# An antibody Fv against a plasmid stabilization protein

The binder covers a largely helical face of a plasmid stabilization system protein from Cytophagales. This surface includes a lysine and an arginine, two tyrosines, several nonpolar side chains and a run of acidic residues.

Target sequence: MNLIWEPDAKEDVRLIYAQLYDHSPALADDWSDELEKKVTTLLNFPEMGRLVPELQIRFIREVFVRRFRLVYQYQDNVVRVLAIRPMGRPLGKI

Starting Fv: VH: EVQLVESGGGLVQPGGSLRLSCAASGFTLSKYPMNWVRQAPGKGLEWVGQINKFSVLSTTHYAESVKGRFTISRDDSKNSLYLQMNSLKTEDTAVYYCARLIRRAYYGKHYWGQGTTVTVSS VL: DIVMTQTPLSLSVTPGQPASISCKSSQSLLYLGRVNLLNWVLQKPGQSPQRLIYEASNRDSGVPDRFSGSGSGTDFTLKISRVEAEDVGVYYCMQLLSNPTFGQGTKLEIK

Modelled complex:
């Protein structure tokens, strides 16, 4: 099972972590730990995420890390993280 | 057995530079937030800075007293942590420890190295 | 930065007697209303620091049960029910809610 982070998804992680850190380093660390744990679980169970309701594209799924949607594609034994977006806002361009 | 071993300390003049190393064994260093903590002679412990555990993040944070002068980095292939110290001042004289400090014990244990001594003196 | 204030800064204790160390933080260390991000750390003579207590009241593995931590919010206490010779060193409280900060340290000596 291969894990790929799209460049935009890496930047999403950096931005979210920085915003959380400004509130509390403990909050940022907890979120990053939950993110890493979720990704590890995802690599073992790549179909655990629900299909993204806004998209008509098959194979695009999401799991949740606190108040954030981790949007990913699972295809051909590859988990590809596409974006991380806040809950309660439009998904935007993937 | 988990070990953290610091090296690279020594005597340096004010305004000089020094690079400290911390070799980790018994765990993958890049999977944990790693910290530098220092202790001036006869004084208490002072946090210096941290590098985040995520390779995708690679974020660093520093105490105000060292911002702009010190840089933390790591080399995953050598399982090693570094502290580049520039523009050194006499108040930077201390024993420098590398440490794995975890905010929630659920996420792991703490470990400290033996320390390496930096003396900044004319 | 969160300021950590320890009292006393020095203790001299007869073996077998209790000891108590106080730590006060400049702001609450209670994280998400559930857990206090306060650690107690011991630095024995000539040694590196080692964690004794995490999350205010939990003993780390291998720490004798004569050590206990208590408190919440801004006020914390480390107690040693019966001091032994091996307990000498400098005790620090350390907060992990923000970028780590330490108390001034409490030097424990045997009298």
């Amino acid at each position: 099972m291969n894990l790929i982070w799209e460049p935009d998804a890496k930047e999403d992680v950096r931005l979210i972590y920085a915003q959380l850190y400004d509130h509390s380093p403990a909050l940022a660390d907890d979120w990053s730990d939950e993110l890493e744990k979720k990704v590890t679980t995802l690599l073992n169970f790549p179909e655990m995420g629900r299909l993204v309701p806004e998209l008509q594209i098959r194979f695009i799924r999401e799991v949740f890390v606190r108040r954030f949607r981790l949007v990913y594609q699972y295809q051909d034994n590859v988990v590809r993280v596409l974006a991380i977006r806040p809950m309660g806002r439009p998904l935007g361009k993937i | 057995e988990v070990q953290l071993v610091e090296s690279g300390g020594g005597l340096v003049q004010p305004g000089g530079s020094l690079r400290l190393s911390c070799a980790a064994s018994g765990f993958t260093l890049s999977k944990y937030p790693m910290n530098w903590v220092r202790q001036a002679p006869g004084k208490g412990l002072e946090w210096v800075g941290q590098i985040n555990k995520f390779s995708v993040l690679s974020t660093t944070h520093y105490a105000e007293s060292v911002k702009g002068r010190f840089t933390i980095s790591r080399d995953d292939s050598k399982n090693s942590l570094y502290l580049q110290m520039n523009s050194l001042k006499t108040e930077d004289t201390a024993v420098y420890y590398c440490a794995r400090l975890i905010r929630r014990a659920y996420y792991g244990k703490h470990y400290w190295g033996q320390g390496t001594t930096v003396t900044v003196s004319s | 930065d969160i300021v950590m204030t320890q009292t006393p800064l020095s203790l001299s204790v007869t073996p077998g007697q209790p000891a108590s160390i106080s730590c006060k933080s400049s702001q609450s260390l209670l994280y998400l209303g559930r857990v206090n991000l306060l650690n107690w750390v011991l630095q024995k003579p000539g040694q590196s620091p080692q964690r004794l207590i995490y999350e205010a009241s939990n003993r780390d593995s291998g720490v004798p049960d004569r050590f206990s931590g208590s408190g919440s919010g801004t006020d914390f206490t480390l107690k040693i029910s019966r001091v032994e010779a091996e307990d000498v060193g400098v005790y620090y409280c350390m907060q992990l809610l923000s970028n780590p900060t330490f108390g001034q340290g409490t030097k424990l000596e045997i009298k």

All structures and binding changes here are computed rather than measured, with each variant judged by its predicted interface. Binder residues carry HC (heavy chain) or LC (light chain), and residues without a prefix belong to the target. Numbering is sequential along each chain, not an antibody scheme. Each trial is built on and compared with the best design so far, called the reference.

## 1. HC F54K

HC F54, in CDR-H2, rests against target S32, L35 and E36. Swapping it for lysine brings a large predicted gain, and the variant becomes the reference.

The lysine has no stable contact of its own. HC K53 and HC S55 now lie against E36, and HC N52 hydrogen-bonds to D29, while some other packing is lost. Removing the ring probably lets the loop settle differently, and positive charge may suit the acidic surroundings.

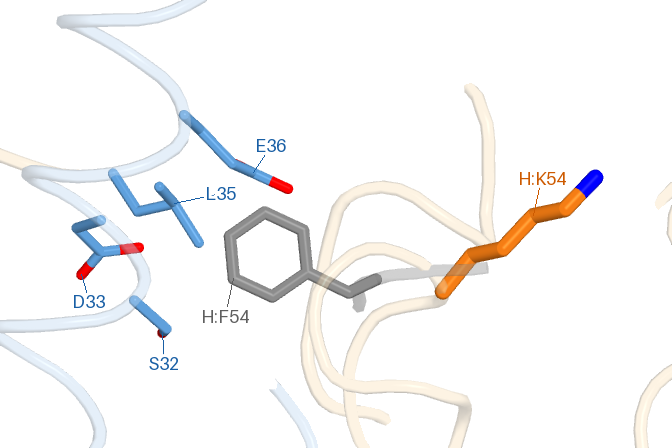
HC F54K near S32, D33, L35 and E36, with the old side chain gray, the new one orange and target residues blue. These views use one predicted model apiece and draw its polar contacts as dashes; the discussion ignores those that don't recur across predictions.

## 2. HC L57D

Aspartate replaces HC L57, a CDR-H2 residue lying along target K10 and R14. Predicted affinity decreases sharply.

The variant cannot be placed reliably on the target. Although both partners are basic, the leucine probably uses their hydrocarbon stems, which a short, charged side chain would cover poorly.

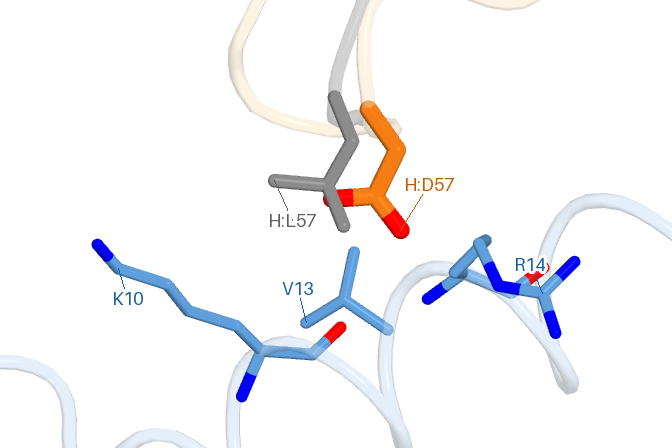
HC L57D, overlaid on the earlier pose, beside target K10, V13 and R14.

## 3. HC L57Y and LC N99L

The same leucine on K10 and R14 becomes tyrosine, while LC N99 of CDR-L3, hydrogen-bonded to target Y21, becomes leucine. The pair is inferior by the score.

HC Y57 meets R14 and bonds to the K10 backbone, but LC L99 only grazes Y21, and HC N52 loses its bond to D29. The missing polar link to Y21 is a plausible cost, though the two swaps cannot be separated.

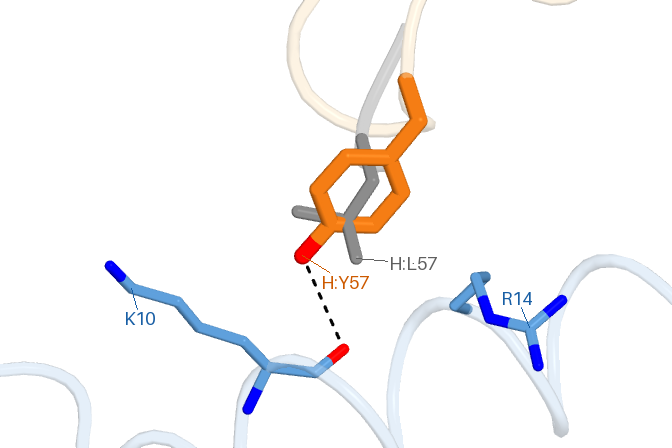
HC L57Y with target K10 and R14.

## 4. HC N52P

In CDR-H2, HC N52 hydrogen-bonds to target Y17 and D29. With proline here, the modelled interaction gets much weaker.

Proline makes no lasting contact. HC V56 and HC L57 find extra packing, but the bonds from HC K53 to S32 and from HC S55 to E36 disappear. Changes this widespread suggest that proline's constrained backbone reshapes the loop.

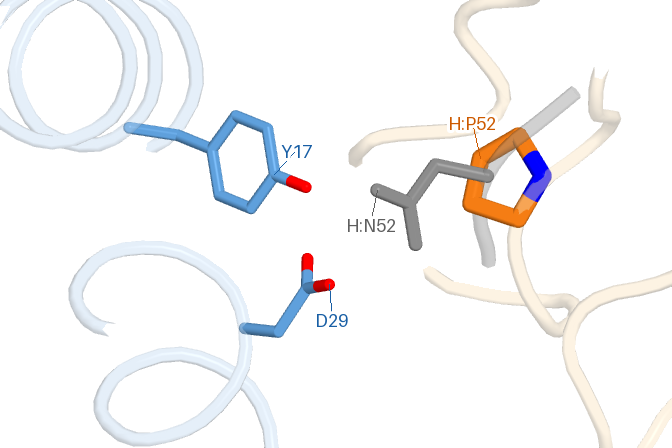
HC N52P with target Y17 and D29.

## 5. HC Y107S

HC Y107, in CDR-H3, leans on target D33 and is swapped for serine. This variant is predicted to bind more tightly and takes over as the reference.

Serine scarcely reaches D33, and no new contact explains the gain. A rigid aromatic ring may be an awkward neighbour for a carboxylate that favors water.

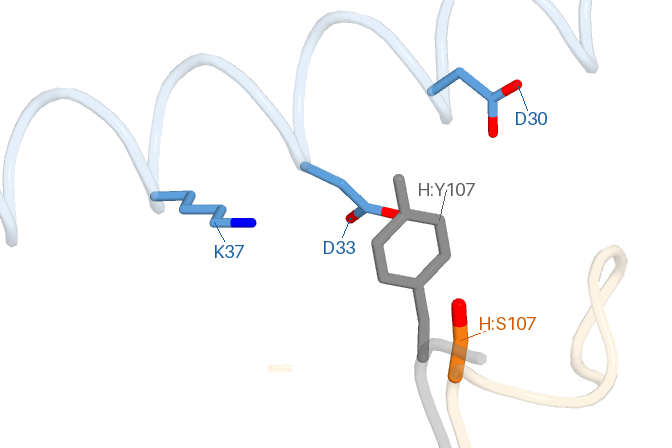
HC Y107S near target D30, D33 and K37.

## 6. LC L97W

Tryptophan replaces LC L97 of CDR-L3, whose backbone hydrogen-bonds to that of target A26. The result is a predicted loss.

The indole lies against P25, but the backbone bond is gone, as are heavy-chain contacts with Y17, D29 and S32. The larger ring probably displaces the main chain from its bonding position.

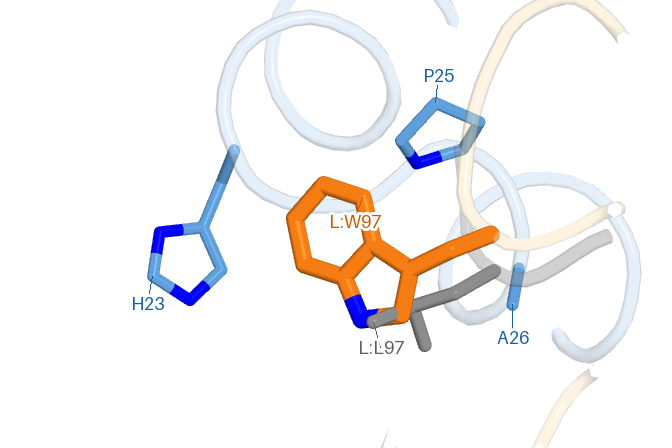
LC L97W beside target H23, P25 and A26.

## 7. HC N52S

HC N52, still bonded to Y17 and D29, now becomes serine. Predicted affinity increases, and the swap is carried forward.

Serine sits against Y17 without either hydrogen bond, while LC Y31 gains one to the target L27 backbone. The asparagine's bonds therefore seem dispensable. A small residue that leaves the backbone unconstrained may matter more, which would also account for the proline result.

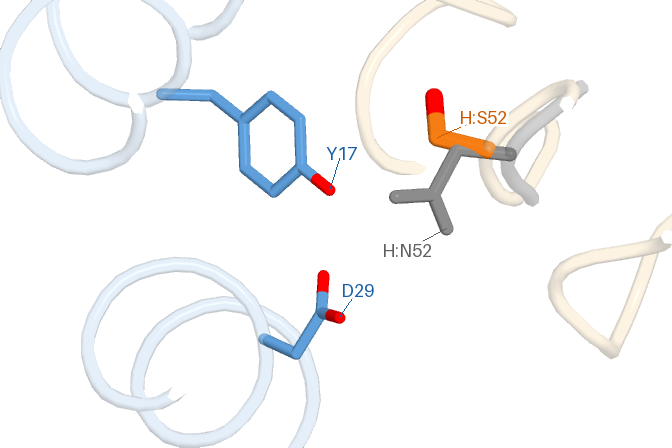
HC N52S with target Y17 and D29.

## 8. HC K53H

HC K53 of CDR-H2 forms salt bridges with target D33 and E36 and a hydrogen bond with S32. Histidine in its place is far inferior by the score.

No dependable binding arrangement emerges. Shorter than lysine and mostly uncharged at neutral pH, histidine is probably unable to bridge the two carboxylates.

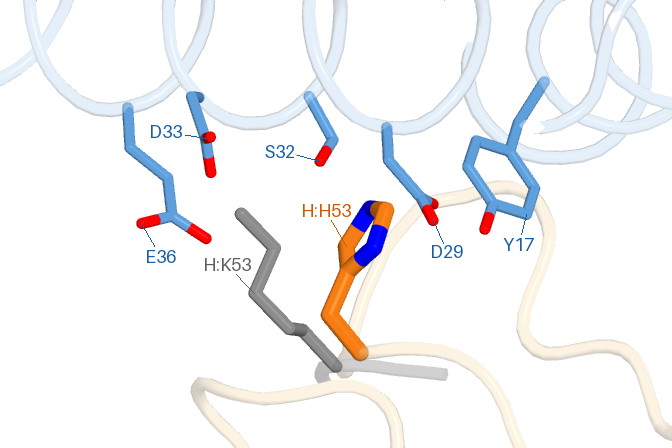
HC K53H, overlaid on the earlier pose, near target D29, S32, D33 and E36.

## 9. HC L29F and LC N99P

HC L29, in CDR-H1, has no regular target contact and becomes phenylalanine. LC N99, which touches and hydrogen-bonds to Y21, becomes proline. Together they bring a large predicted loss.

HC F29 also stays off the target, and LC P99 touches P25 instead of Y21. As in trial 3, losing the Y21 bond may contribute, but so could proline's rigidity or altered packing within the heavy chain.

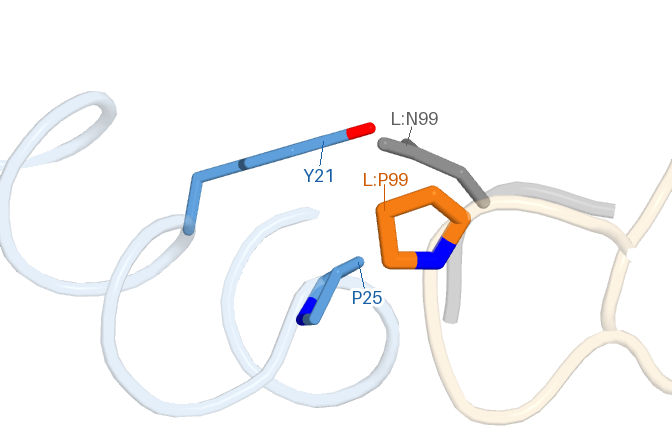
LC N99P with target Y21 and P25.

## 10. HC R103V and HC S107H

In CDR-H3, valine replaces HC R103, which covers target P25 and A26 and forms a salt bridge with D29. Histidine replaces HC S107 at the edge of D33. The modelled interaction gets far weaker.

Histidine hydrogen-bonds to D33, but valine retains only A26, and light-chain bonds to the A26 and L27 backbone are lost. Removing arginine's charge and reach is the likely cost, although neither swap is tested alone.

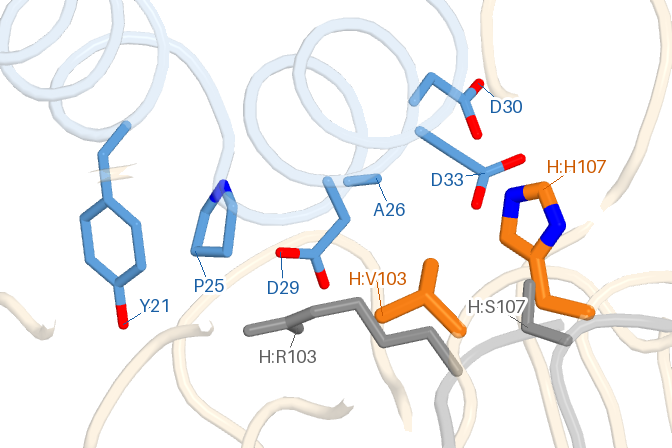
HC R103V and HC S107H near target P25, A26, D29 and D33.

## 11. HC S52Y and LC S98W

Two serines become aromatic: HC S52, against target Y17, and LC S98 in CDR-L3, against P25. The variant is predicted to bind much more weakly.

Its position on the target is uncertain, so contacts offer no explanation. Either ring may be too large for the space a serine occupies.

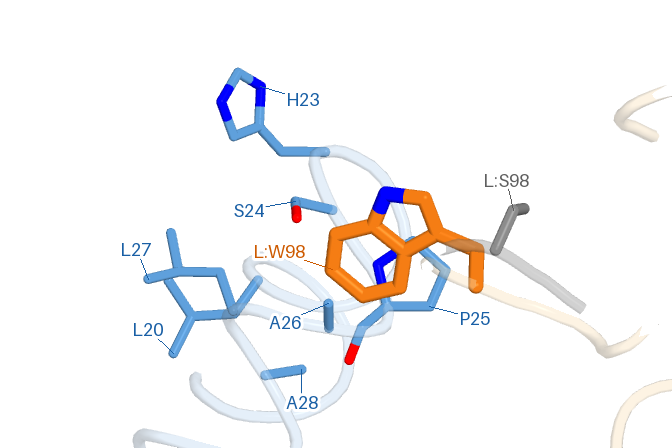
LC S98W, overlaid on the earlier pose, near target S24, P25 and A26.

## 12. HC R103M and LC S98V

Methionine replaces HC R103 over P25, A26 and D29, and valine replaces LC S98 beside P25. Predicted affinity decreases steeply.

Both new residues touch P25, and methionine reaches D29 but cannot form a salt bridge. Contacts gained elsewhere, including a bond from HC Q50 to Y21, do not compensate. Length without charge seems insufficient at HC 103, though the valine may share responsibility.

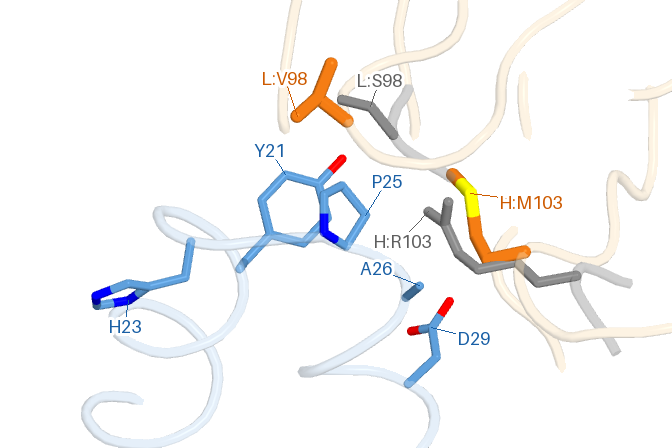
HC R103M and LC S98V near target Y21, P25, A26 and D29.

## 13. HC K53T and HC R103I

HC K53, paired with D33 and E36, becomes threonine, and HC R103, paired with D29, becomes isoleucine. The predicted loss is large.

The Fv finds no convincing placement. Removing two positive charges probably leaves much of the acidic run without partners.

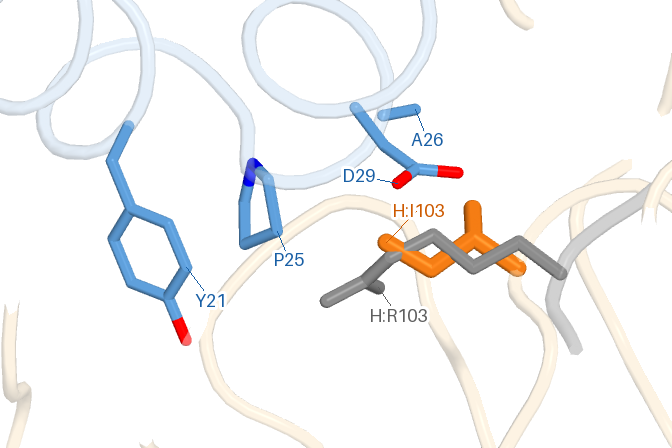
HC R103I with target Y21, P25, A26 and D29.

## 14. LC Y31I

LC Y31, in CDR-L1, lies across target A26, L27 and D30, hydrogen-bonding to D30 and to the backbone of the other two. Isoleucine here makes the modelled interaction much weaker.

The new side chain touches only L27, and some packing on Y17 and Y21 is lost elsewhere. The site appears to need tyrosine's combination of a broad ring and a polar hydroxyl.

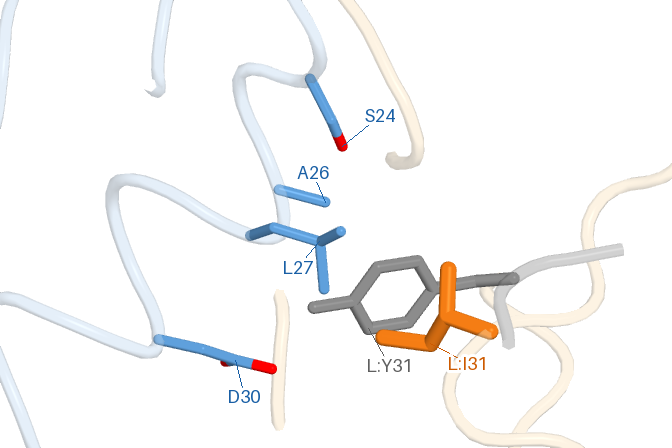
LC Y31I beside target S24, A26, L27 and D30.

## 15. HC S107R

HC S107, only brushing D33, is swapped for arginine. Predicted affinity is essentially unchanged, and the reference keeps its serine.

Arginine forms a salt bridge with D33, but the one between HC R104 and D30 disappears. One ion pair may simply be traded for another.

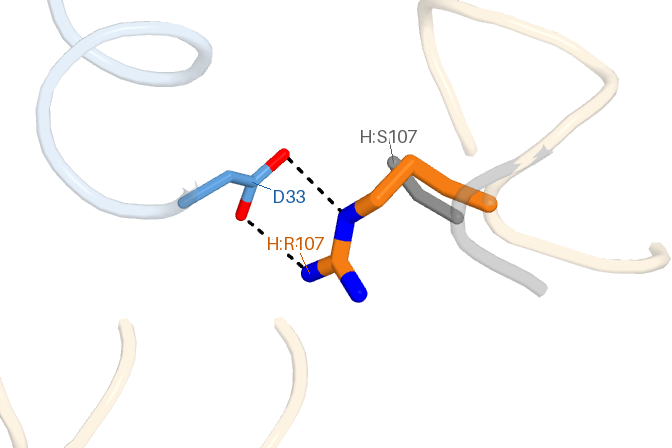
HC S107R with target D33.

## 16. HC S55I and HC L57M

In CDR-H2, isoleucine replaces HC S55, which touches and hydrogen-bonds to E36. Methionine replaces HC L57 along K10 and R14. The pair is superior by the score, and both swaps enter the reference.

Isoleucine nestles against target W5, L35, E36 and V39, while methionine adds V13 to the leucine's contacts. HC K53 loses its S32 bond but keeps its salt bridges, and HC K31 gains one with E36. Burying more nonpolar surface is the likely benefit, though neither swap can be credited alone.

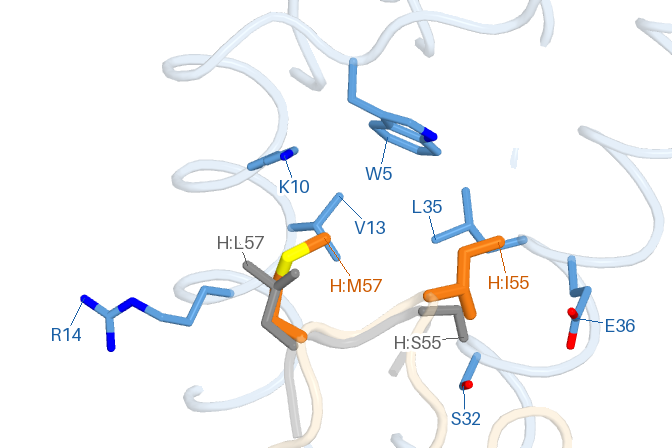
HC S55I and HC L57M near target W5, K10, V13, R14, L35 and E36.

## 17. HC K53D

Aspartate replaces HC K53, the partner of D33 and E36. The variant is predicted to bind far more weakly.

No reliable complex is obtained. The swap probably turns attraction into repulsion, and together with the histidine result it points to a need for positive charge here.

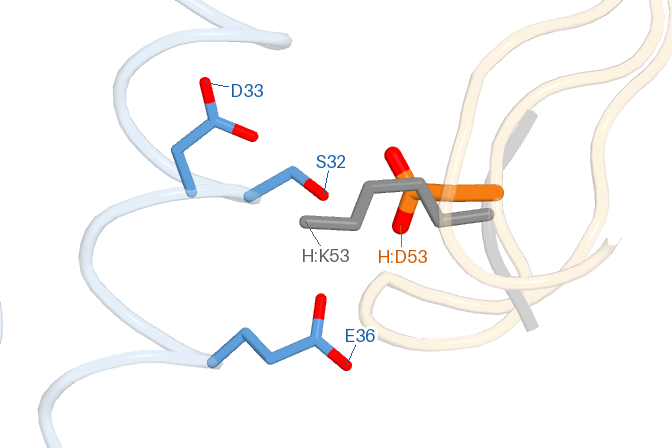
HC K53D, overlaid on the earlier pose, beside target S32, D33 and E36.

## 18. HC T59W and LC L97Y

HC T59 of CDR-H2, resting on Y17, becomes tryptophan. LC L97, bonded backbone to backbone with A26, becomes tyrosine. A large predicted loss follows.

Tryptophan spreads over V13, R14 and Y17, but HC S52 and HC V56 leave Y17, and HC I55 leaves W5. Tyrosine only skims P25 and A26, without the backbone bond. Either ring may disturb the existing fit, as the LC tryptophan seems to in trial 6.

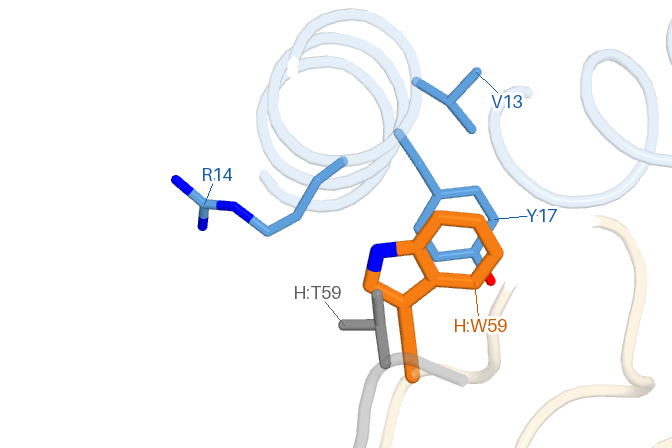
HC T59W with target V13, R14 and Y17.

## The final design and what the target wants

The best design is the reference from trial 16, far superior to the start by the score. It carries HC N52S, HC F54K, HC S55I, HC L57M and HC Y107S, with the light chain unchanged.

Final Fv: VH: EVQLVESGGGLVQPGGSLRLSCAASGFTLSKYPMNWVRQAPGKGLEWVGQISKKIVMSTTHYAESVKGRFTISRDDSKNSLYLQMNSLKTEDTAVYYCARLIRRAYSGKHYWGQGTTVTVSS VL: DIVMTQTPLSLSVTPGQPASISCKSSQSLLYLGRVNLLNWVLQKPGQSPQRLIYEASNRDSGVPDRFSGSGSGTDFTLKISRVEAEDVGVYYCMQLLSNPTFGQGTKLEIK

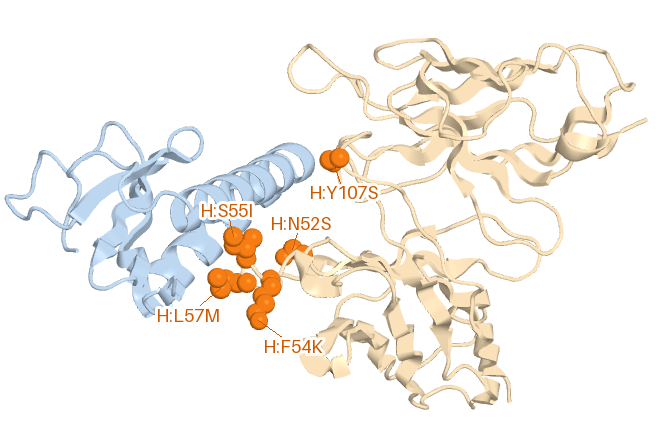
The whole final complex, with the target pale blue, the binder pale orange and side chains that differ from the start as orange spheres.

The predictions favor long, positive side chains facing the target's acidic run. The clearest case is HC K53, between D33 and E36. HC R103 on D29 also appears important, though it is changed only in paired swaps, and HC R104 and HC K31 supply further salt bridges.

Beside these charges, the favored design has nonpolar side chains at HC 55, toward W5, L35 and V39, and at HC 57, along K10, V13 and R14. A small serine suits HC 52 against Y17. On the light chain, the predictions favor LC Y31 across A26, L27 and D30, an intact backbone bond from LC L97 to A26 and, less certainly, LC N99 bonded to Y21.

They argue against removing the charge at HC 53, placing an acid at HC 57 or putting proline at HC 52. The aromatic rings tried at HC 54, HC 107 and LC 97 also fare worse than the residues retained. An added contact is no guarantee of a predicted gain, especially when it displaces one already present.